Side-chain swaps in a nanobody against a DUF3846 domain-containing protein

Target, a DUF3846 domain-containing protein from Hyphomicrobiales: MMPGTMIFIDTDGHRDERTLKAAPKLEELQKMVGGYIQLVPLFSRVAHSSGMQKCVVLCNEDGKNLNMPLNREATRLWQLSAGKAPIQDVLVGPIVILFGDPSFMEAL

Starting nanobody, numbered sequentially along the chain: EVQLVESGGGQVETGGSLRLSCQASGSPISRYYPAWFRQRPGKEREFVATIGRSRGSTTYGSSVKGRFTISRDNAKSTVYLQMNSLKPEDTAVYYCYAVNFVEESWGQGTQVTVSS

This is the structural model for those sequences.
Amino acid sequence: MMPGTMIFIDTDGHRDERTLKAAPKLEELQKMVGGYIQLVPLFSRVAHSSGMQKCVVLCNEDGKNLNMPLNREATRLWQLSAGKAPIQDVLVGPIVILFGDPSFMEAL
Amino acid sequence: EVQLVESGGGQVETGGSLRLSCQASGSPISRYYPAWFRQRPGKEREFVATIGRSRGSTTYGSSVKGRFTISRDNAKSTVYLQMNSLKPEDTAVYYCYAVNFVEESWGQGTQVTVSS
């Protein structure tokens, strides 16, 4: 029934999944990643209990400058999403994965 | 939808420099999170650099950090990749990439050849 899914992954591996009726506001997303938002390049697919989902993934634009801790789980998922393309980089800080029907995604 | 066109590739000797450009049309680059990727001969496409929209924070793949600089000029709807201290290993097709919440797009690529 809900148009979108939001998955939060913290640096200690803690996950929180929410089904959302409406796109979250920018301020909520910024709070979750701890600053200004960056969309992670080539992190556009995620395996989910509902199947492989086309997604966007958000991180803190300044995470490395702020010395945020490595997010091992997010980094592994990024490489899995990129398939054979070697990323040779890491994600730091908490991340947010978003997917849903087109109206949800267009509202973000 | 955004269209991305790279330019500035060519042949250069080891130790040389090149600047690549990626011009966005159809939608301004300021609405996207841009990045550069490259595909070396016989290899898969790999991440090179990305730049943030808000503070302009940059991130680089480990093989180019310290030698390459990504930048953008929103007024010209253009993203740049300044490549210094080029090595033969940097020989590749370089691709511009852009993503937002709705779409992602790739350029067609520009060839960079670094001769020894």
């Amino acid at each position: 029934m809900m148009p979108g899914t939001m998955i939060f992954i913290d640096t200690d591996g803690h996950r929180d999944e929410r089904t959302l009726k409406a796109a979250p506001k920018l301020e909520e997303l910024q709070k979750m990643v701890g600053g200004y938002i960056q969309l992670v390049p080539l992190f556009s697919r995620v395996a989910h209990s509902s199947g492989m989902q086309k997604c966007v993934v958000l991180c803190n634009e300044d995470g490395k400058n702020l010395n945020m801790p490595l997010n091992r789980e997010a980094t592994r998922l990024w490489q899995l999403s990129a398939g054979k393309a070697p990323i040779q980089d890491v994600l730091v800080g908490p991340i947010v994965i978003l997917f849903g029907d087109p109206s949800f995604m267009e509202a973000l | 939808e955004v269209q991305l066109v790279e330019s500035g590739g060519g042949q250069v000797e080891t130790g040389g420099s090149l600047r690549l450009s990626c011009q966005a049309s159809g939608s301004p680059i300021s609405r996207y999170y841009p990045a550069w990727f490259r595909q070396r001969p016989g290899k898969e496409r790999e991440f090179v650099a990305t730049i943030g929209r808000s503070r302009g924070s940059t991130t680089y793949g480990s093989s180019v950090k310290g030698r390459f600089t990504i930048s953008r000029d929103n007024a010209k709807s253009t993203v740049y990749l300044q490549m210094n201290s080029l090595k033969p290993e940097d020989t590749a097709v370089y691709y511009c990439y852009a993503v937002n919440f709705v779409e992602e797009s790739w350029g067609q690529g520009t060839q960079v050849t670094v001769s020894s």

All structures and binding effects here were predicted by computation, and none was measured.

Variant 1. Predicted affinity for the target after I51V and V102T: improved. In the binder's CDR2, V51 only grazed target Q38, as the isoleucine had, and in CDR3, T102 kept the valine's contact with target E106. Binder T50 gained a hydrogen bond to Q38. A hydroxyl may suit the neighborhood of a glutamate better than a methyl does, but neither swap was tried alone. Both were carried forward as the running best.

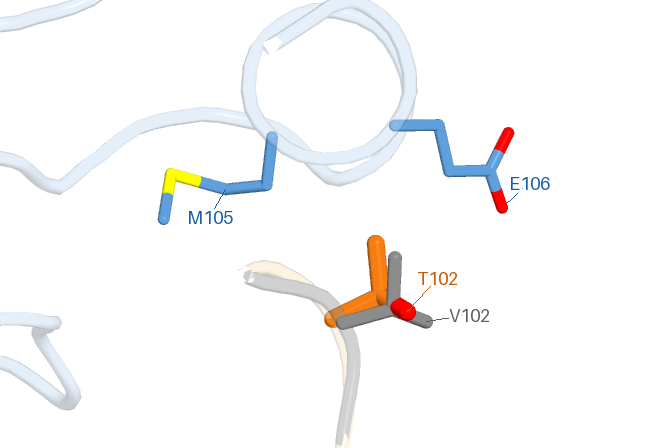
V102T beside target M105 and E106, with the old side chain in gray, the new one in orange and target residues in blue. Dashes in these pictures mark polar contacts in a single prediction; the text counts only contacts that most of the models share.

Variant 2. Modeling suggested that, upon V51H and F101I, the binder lost much of its affinity relative to the running best. No reliable binding arrangement emerged. Binder V51 had been marginal to the interface, whereas F101 in CDR3 had rested on a hydrophobic patch of target L39, V56, L58 and L108. Losing that ring was a plausible cause, though the histidine may also have contributed.

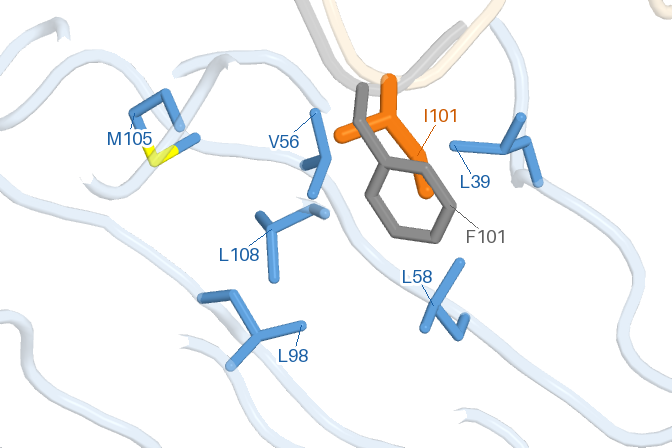
F101I with target L39, V56, L58, L98, M105 and L108.

Variant 3. In the model, S57R did this to the binder: it lowered affinity sharply. The CDR2 serine had lain against target E61, made a backbone hydrogen bond to it and hydrogen-bonded to target D62. Arginine kept the backbone bond, touched both acids and formed a salt bridge with D62, while binder R55 lost its packing against D62. Despite the complementary charge, the long side chain may have crowded the loop.

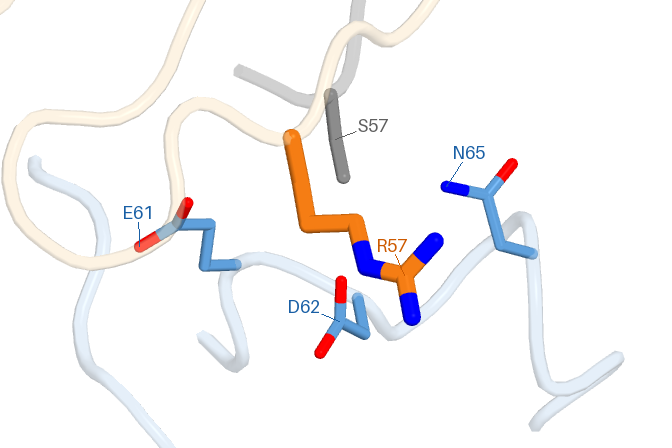
S57R with target E61, D62 and N65.

Variant 4. S57N and F101P in the binder were predicted to weaken binding greatly. The variant could not be placed reliably, leaving no counterpart to the serine's bonds with target E61 and D62 or the phenylalanine's hydrophobic contacts. Proline removes the aromatic ring and constrains the backbone, which could have disturbed CDR3, but this pair did not separate the two effects.

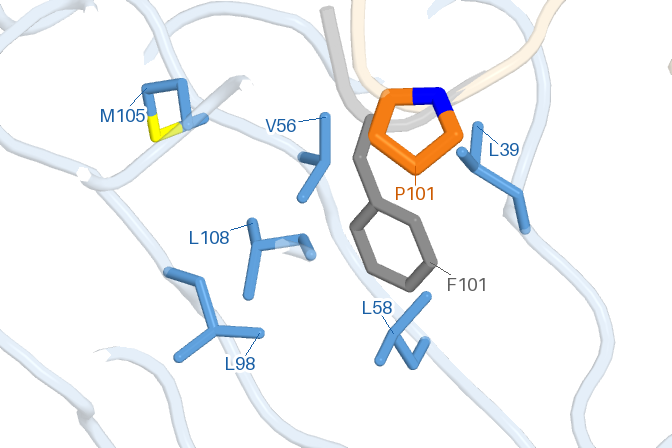
F101P with target L39, V56, L58, L98, M105 and L108.

Variant 5. Given T102Y, computed binding to the target dropped below that of the running best. The tyrosine lay against target E106 just as the threonine had, so the contacts did not explain the loss. The larger ring found no new partner, and T102 was kept.

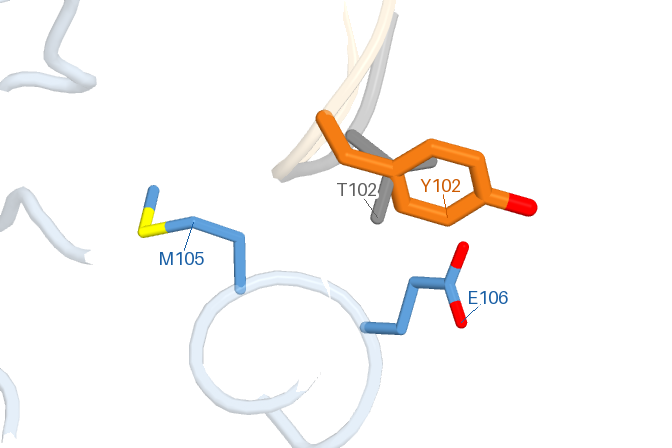
T102Y next to target M105 and E106.

Variant 6. The S57N variant's affinity was estimated to be far lower than that of the running best. Asparagine preserved the serine's interactions with target E61 and D62 and added a hydrogen bond to the E61 backbone. No lost contact accounted for the result. Together with S57R, it suggested that this position had little room for a longer side chain, even one able to form extra bonds.

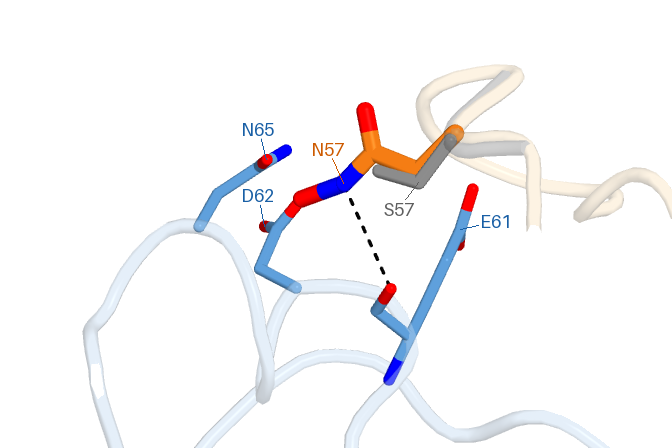
S57N with target E61, D62 and N65.

Variant 7. Predicted affinity after V99F: greatly reduced. The valine in the binder's CDR3 had touched target L39, and with phenylalanine the model gave no dependable complex. A rigid, broad ring may have fitted poorly here, however well its hydrophobic character matched a leucine.

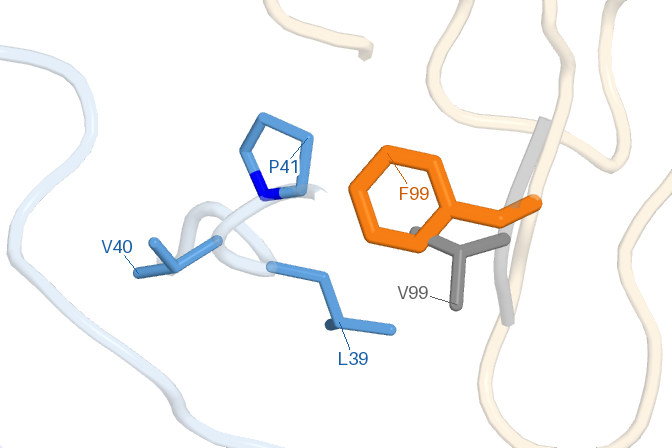
V99F near target L39, V40 and P41.

Variant 8. Modeling suggested that, upon S57T, the binder retained about the same affinity. Threonine reproduced the backbone bond and packing with target E61 and the hydrogen bond to target D62. Unlike arginine and asparagine, it keeps a hydroxyl close to the backbone, which was probably what this position required. With no clear gain, the running best kept S57.

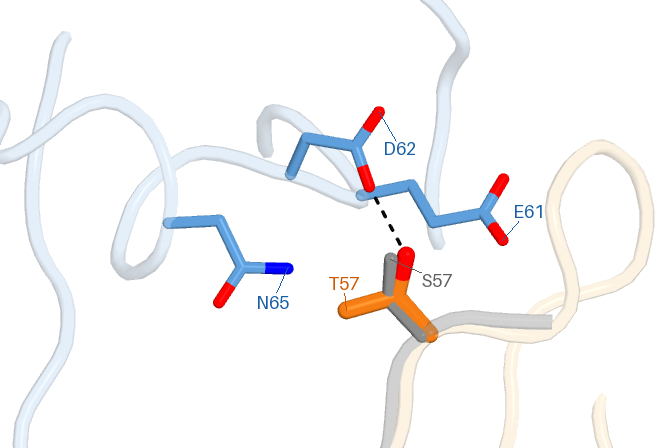
S57T with target E61, D62 and N65.

Variant 9. The modeled effect of S54P on the binder was a steep fall in affinity. This CDR2 serine had leaned on target Y36 and made a backbone hydrogen bond to target E61, but the proline variant had no trustworthy placement. Proline lacks an amide hydrogen and restricts backbone angles, so it may have disrupted the loop shape that met E61.

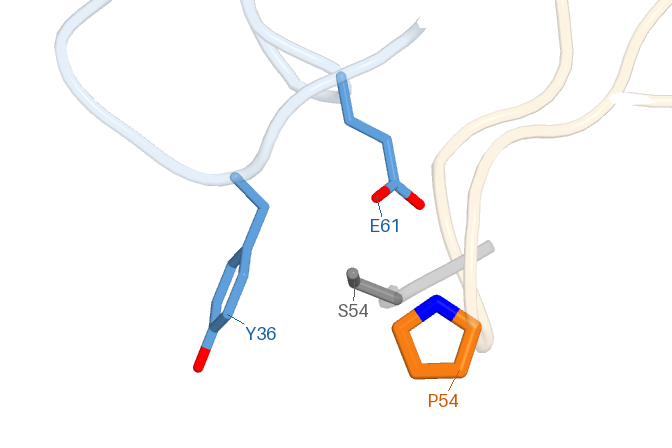
S54P, laid onto the earlier design's pose, with target Y36 and E61.

Variant 10. Y97R in the binder's CDR3 was predicted to weaken binding severely. Tyrosine had packed against target P41 and hydrogen-bonded to the backbone of target L42. With arginine, no convincing complex was found. Arginine can also donate hydrogen bonds, but it probably could not replace an aromatic face against a proline ring.

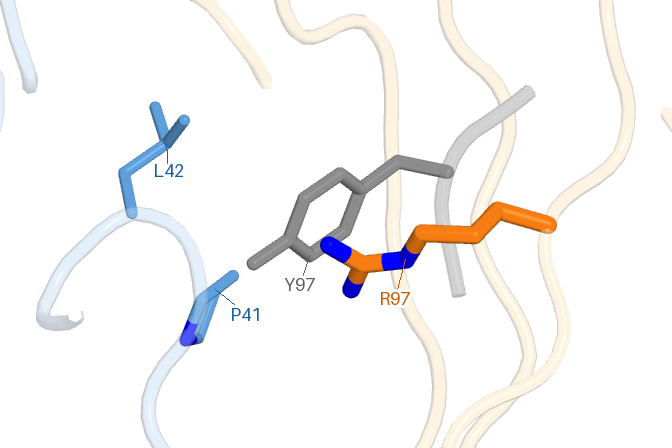
Y97R beside target P41 and L42.

Variant 11. Given V99R, computed binding to the target rose. Where valine had contacted only target L39, arginine also reached target V56 and hydrogen-bonded to target S44. Binder T102 picked up a contact with target M105, while the bond from binder T50 to target Q38 disappeared. Size alone could not explain the gain, given V99F. More likely, the flexible chain followed the hydrophobic surface and delivered its polar tip to S44. This became the running best.

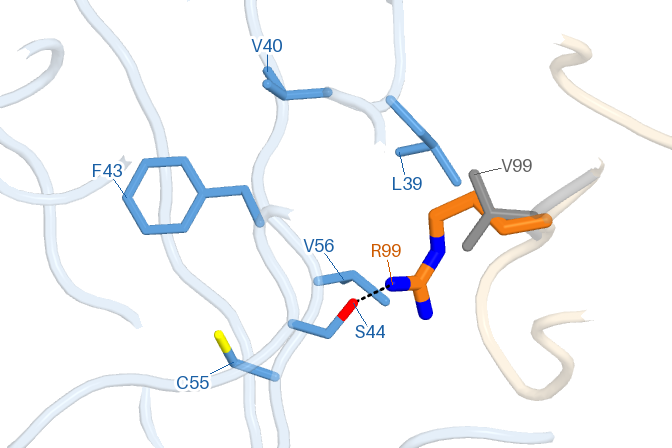
V99R with target L39, V40, F43, S44, C55 and V56.

Variant 12. With S57N made on the new background, affinity was estimated to be far lower than that of the running best. Asparagine kept the serine's contacts with target E61 and D62 and added hydrogen bonds to the E61 backbone and target N65. Elsewhere, binder R99 lost contact with target V56. That loss could not explain variant 6, which lacked R99, so a poor local fit remained the simpler inference.

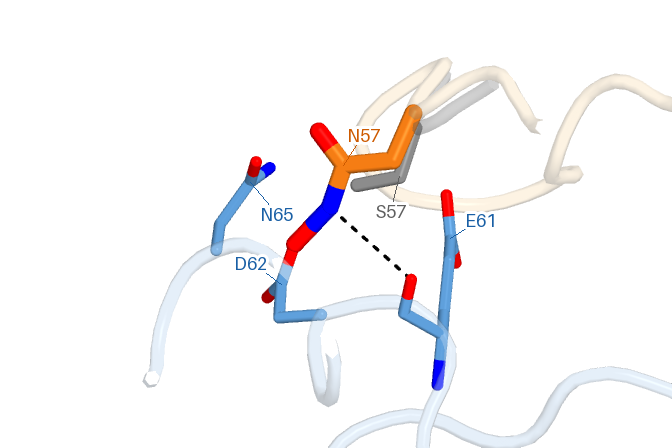
S57N beside target E61, D62 and N65.

Variant 13. Predicted affinity after Y97V and F101W: greatly reduced. The binder's position on the target became uncertain. Valine lacks the ring and hydroxyl that tyrosine had presented to target P41 and L42, and tryptophan may have been too bulky for the hydrophobic patch under binder F101. Either swap, or both, could have been responsible.

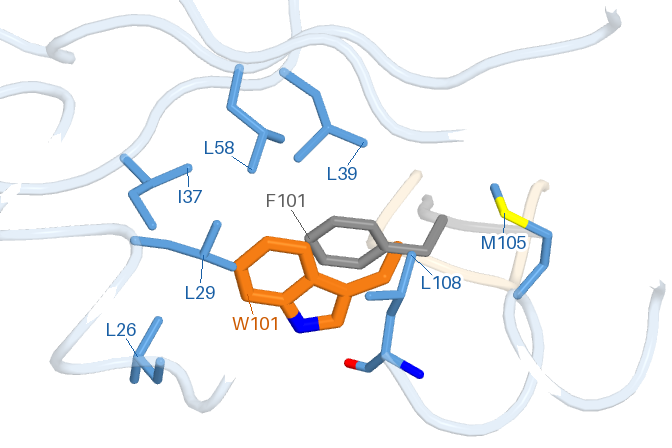
F101W with target L26, L29, I37, L39, L58, M105 and L108.

Variant 14. Modeling suggested that, upon F101V, the binder lost a great deal of affinity. Valine still reached target L108 but no longer L39, V56 or L58. The losses spread: binder A35 left target P41, binder F47 lost its backbone bond with target P86, and binder R99 left L39, though it gained a hydrogen bond to the backbone of target C55. This isolated swap suggested that the phenylalanine both filled the patch and helped seat the wider interface.

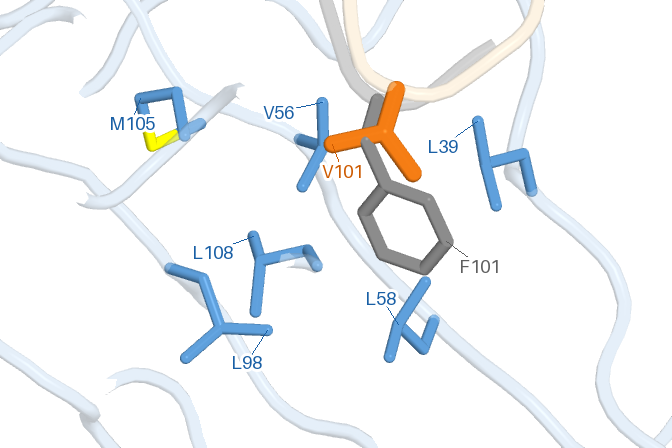
F101V with target L39, V56, L58, L98, M105 and L108.

Variant 15. In the model, S54K did this to the binder: it lowered affinity. Lysine kept the serine's contact with target Y36 and its backbone bond to target E61. The visible loss lay elsewhere, between binder T50 and target P41. A small shift of CDR2 was possible, but the local contacts offered no explanation.

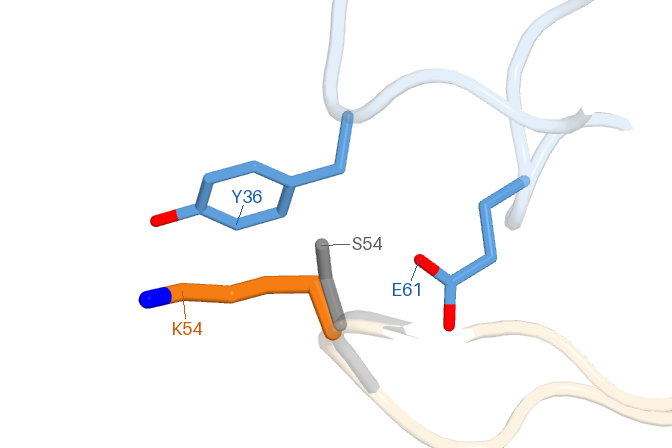
S54K next to target Y36 and E61.

Variant 16. R55K in the binder's CDR2 was predicted to leave binding about as it was. Like arginine, lysine lay against target Y36 and D62, made the backbone bond to target E61 and formed a salt bridge with D62. A positive charge on a long chain appeared sufficient. The running best retained R55.

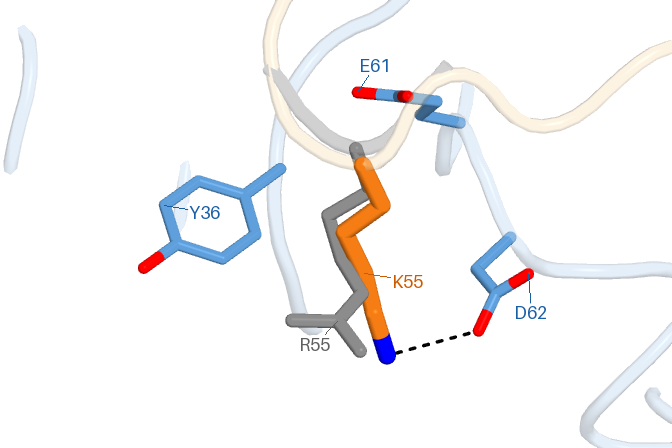
R55K with target Y36, E61 and D62.

Variant 17. Given S54R and S57K, computed binding dropped steeply. The serines had contacted target Y36, E61 and D62 between them, and no credible complex formed with their replacements. Although the pair could not be disentangled, a long basic residue had already fared poorly at each position alone. Adding positive charge near these acids seemed not to compensate for the bulk.

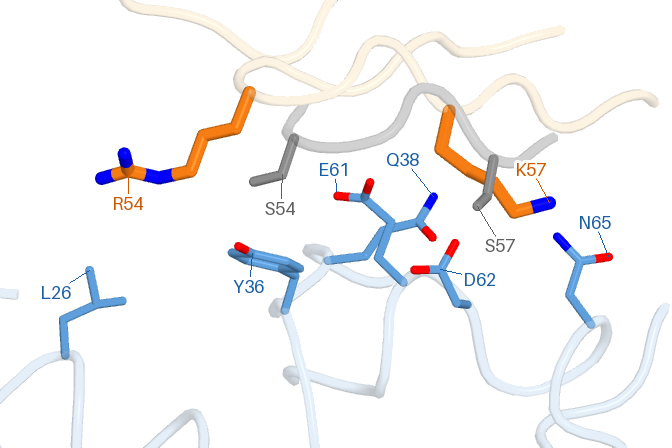
S57K and S54R with target L26, Y36, Q38, E61, D62 and N65.

Variant 18. The T59S variant's affinity was estimated to be higher than that of the running best. The CDR2 threonine had only brushed target K64 and D89, whereas serine hydrogen-bonded to both. Removing the methyl group may have freed the hydroxyl to turn toward these charged partners. A hydrogen bond from binder S63 to target Q88 was lost, and the swap was carried forward.

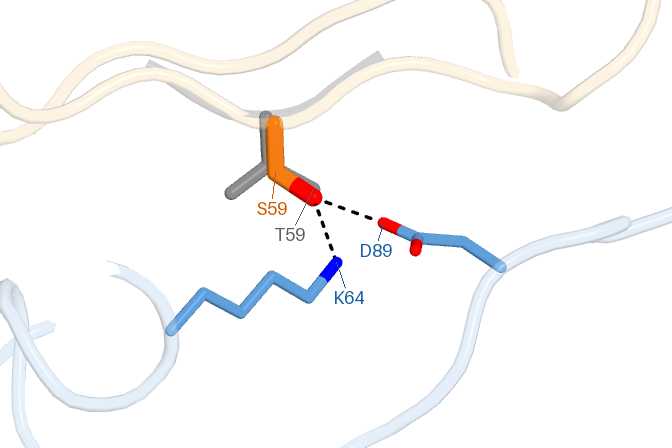
T59S beside target K64 and D89.

The best design overall was variant 18, carrying I51V, T59S, V99R and V102T. It was predicted to bind far better than the starting nanobody, and its interface was modeled with confidence.

Final sequence: EVQLVESGGGQVETGGSLRLSCQASGSPISRYYPAWFRQRPGKEREFVATVGRSRGSTSYGSSVKGRFTISRDNAKSTVYLQMNSLKPEDTAVYYCYARNFTEESWGQGTQVTVSS

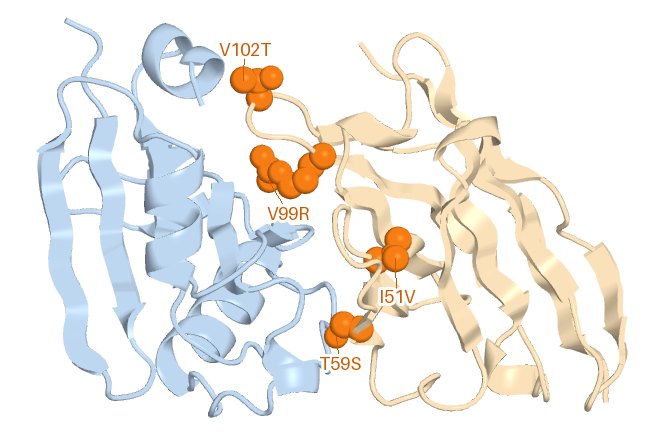
The whole final complex, with the target in pale blue, the binder in pale orange and side chains that differ from the start as orange spheres.

The predictions favored a binder whose CDR3 covered the target's hydrophobic surface with well-matched shapes. Binder F101 lay on target L39, V56, L58 and L108, and binder Y97 offered a ring and a hydrogen bond to target P41 and L42. Binder position 99 did best with arginine, which combined packing on L39 and V56 with a bond to target S44. Threonine at binder 102, against target M105 and E106, was preferred to tyrosine, though its benefit was never separated from that of I51V. Binder Y33, A35, F37 and F47 added packing around target L39 and P41 but were never varied.

In CDR2, the predictions favored preserving the backbone bonds from binder residues 54 to 57 to target E61. The preferred side chains were serine at 54, arginine or lysine at 55 for target D62, serine or threonine at 57, and serine at 59 for target K64 and D89. They disfavored proline or lysine at 54, longer side chains at 57, arginine at 97, phenylalanine at 99 and shrinking F101. An added salt bridge or hydrogen bond did not by itself signal better predicted binding, and the fit of the side chain appeared to matter more.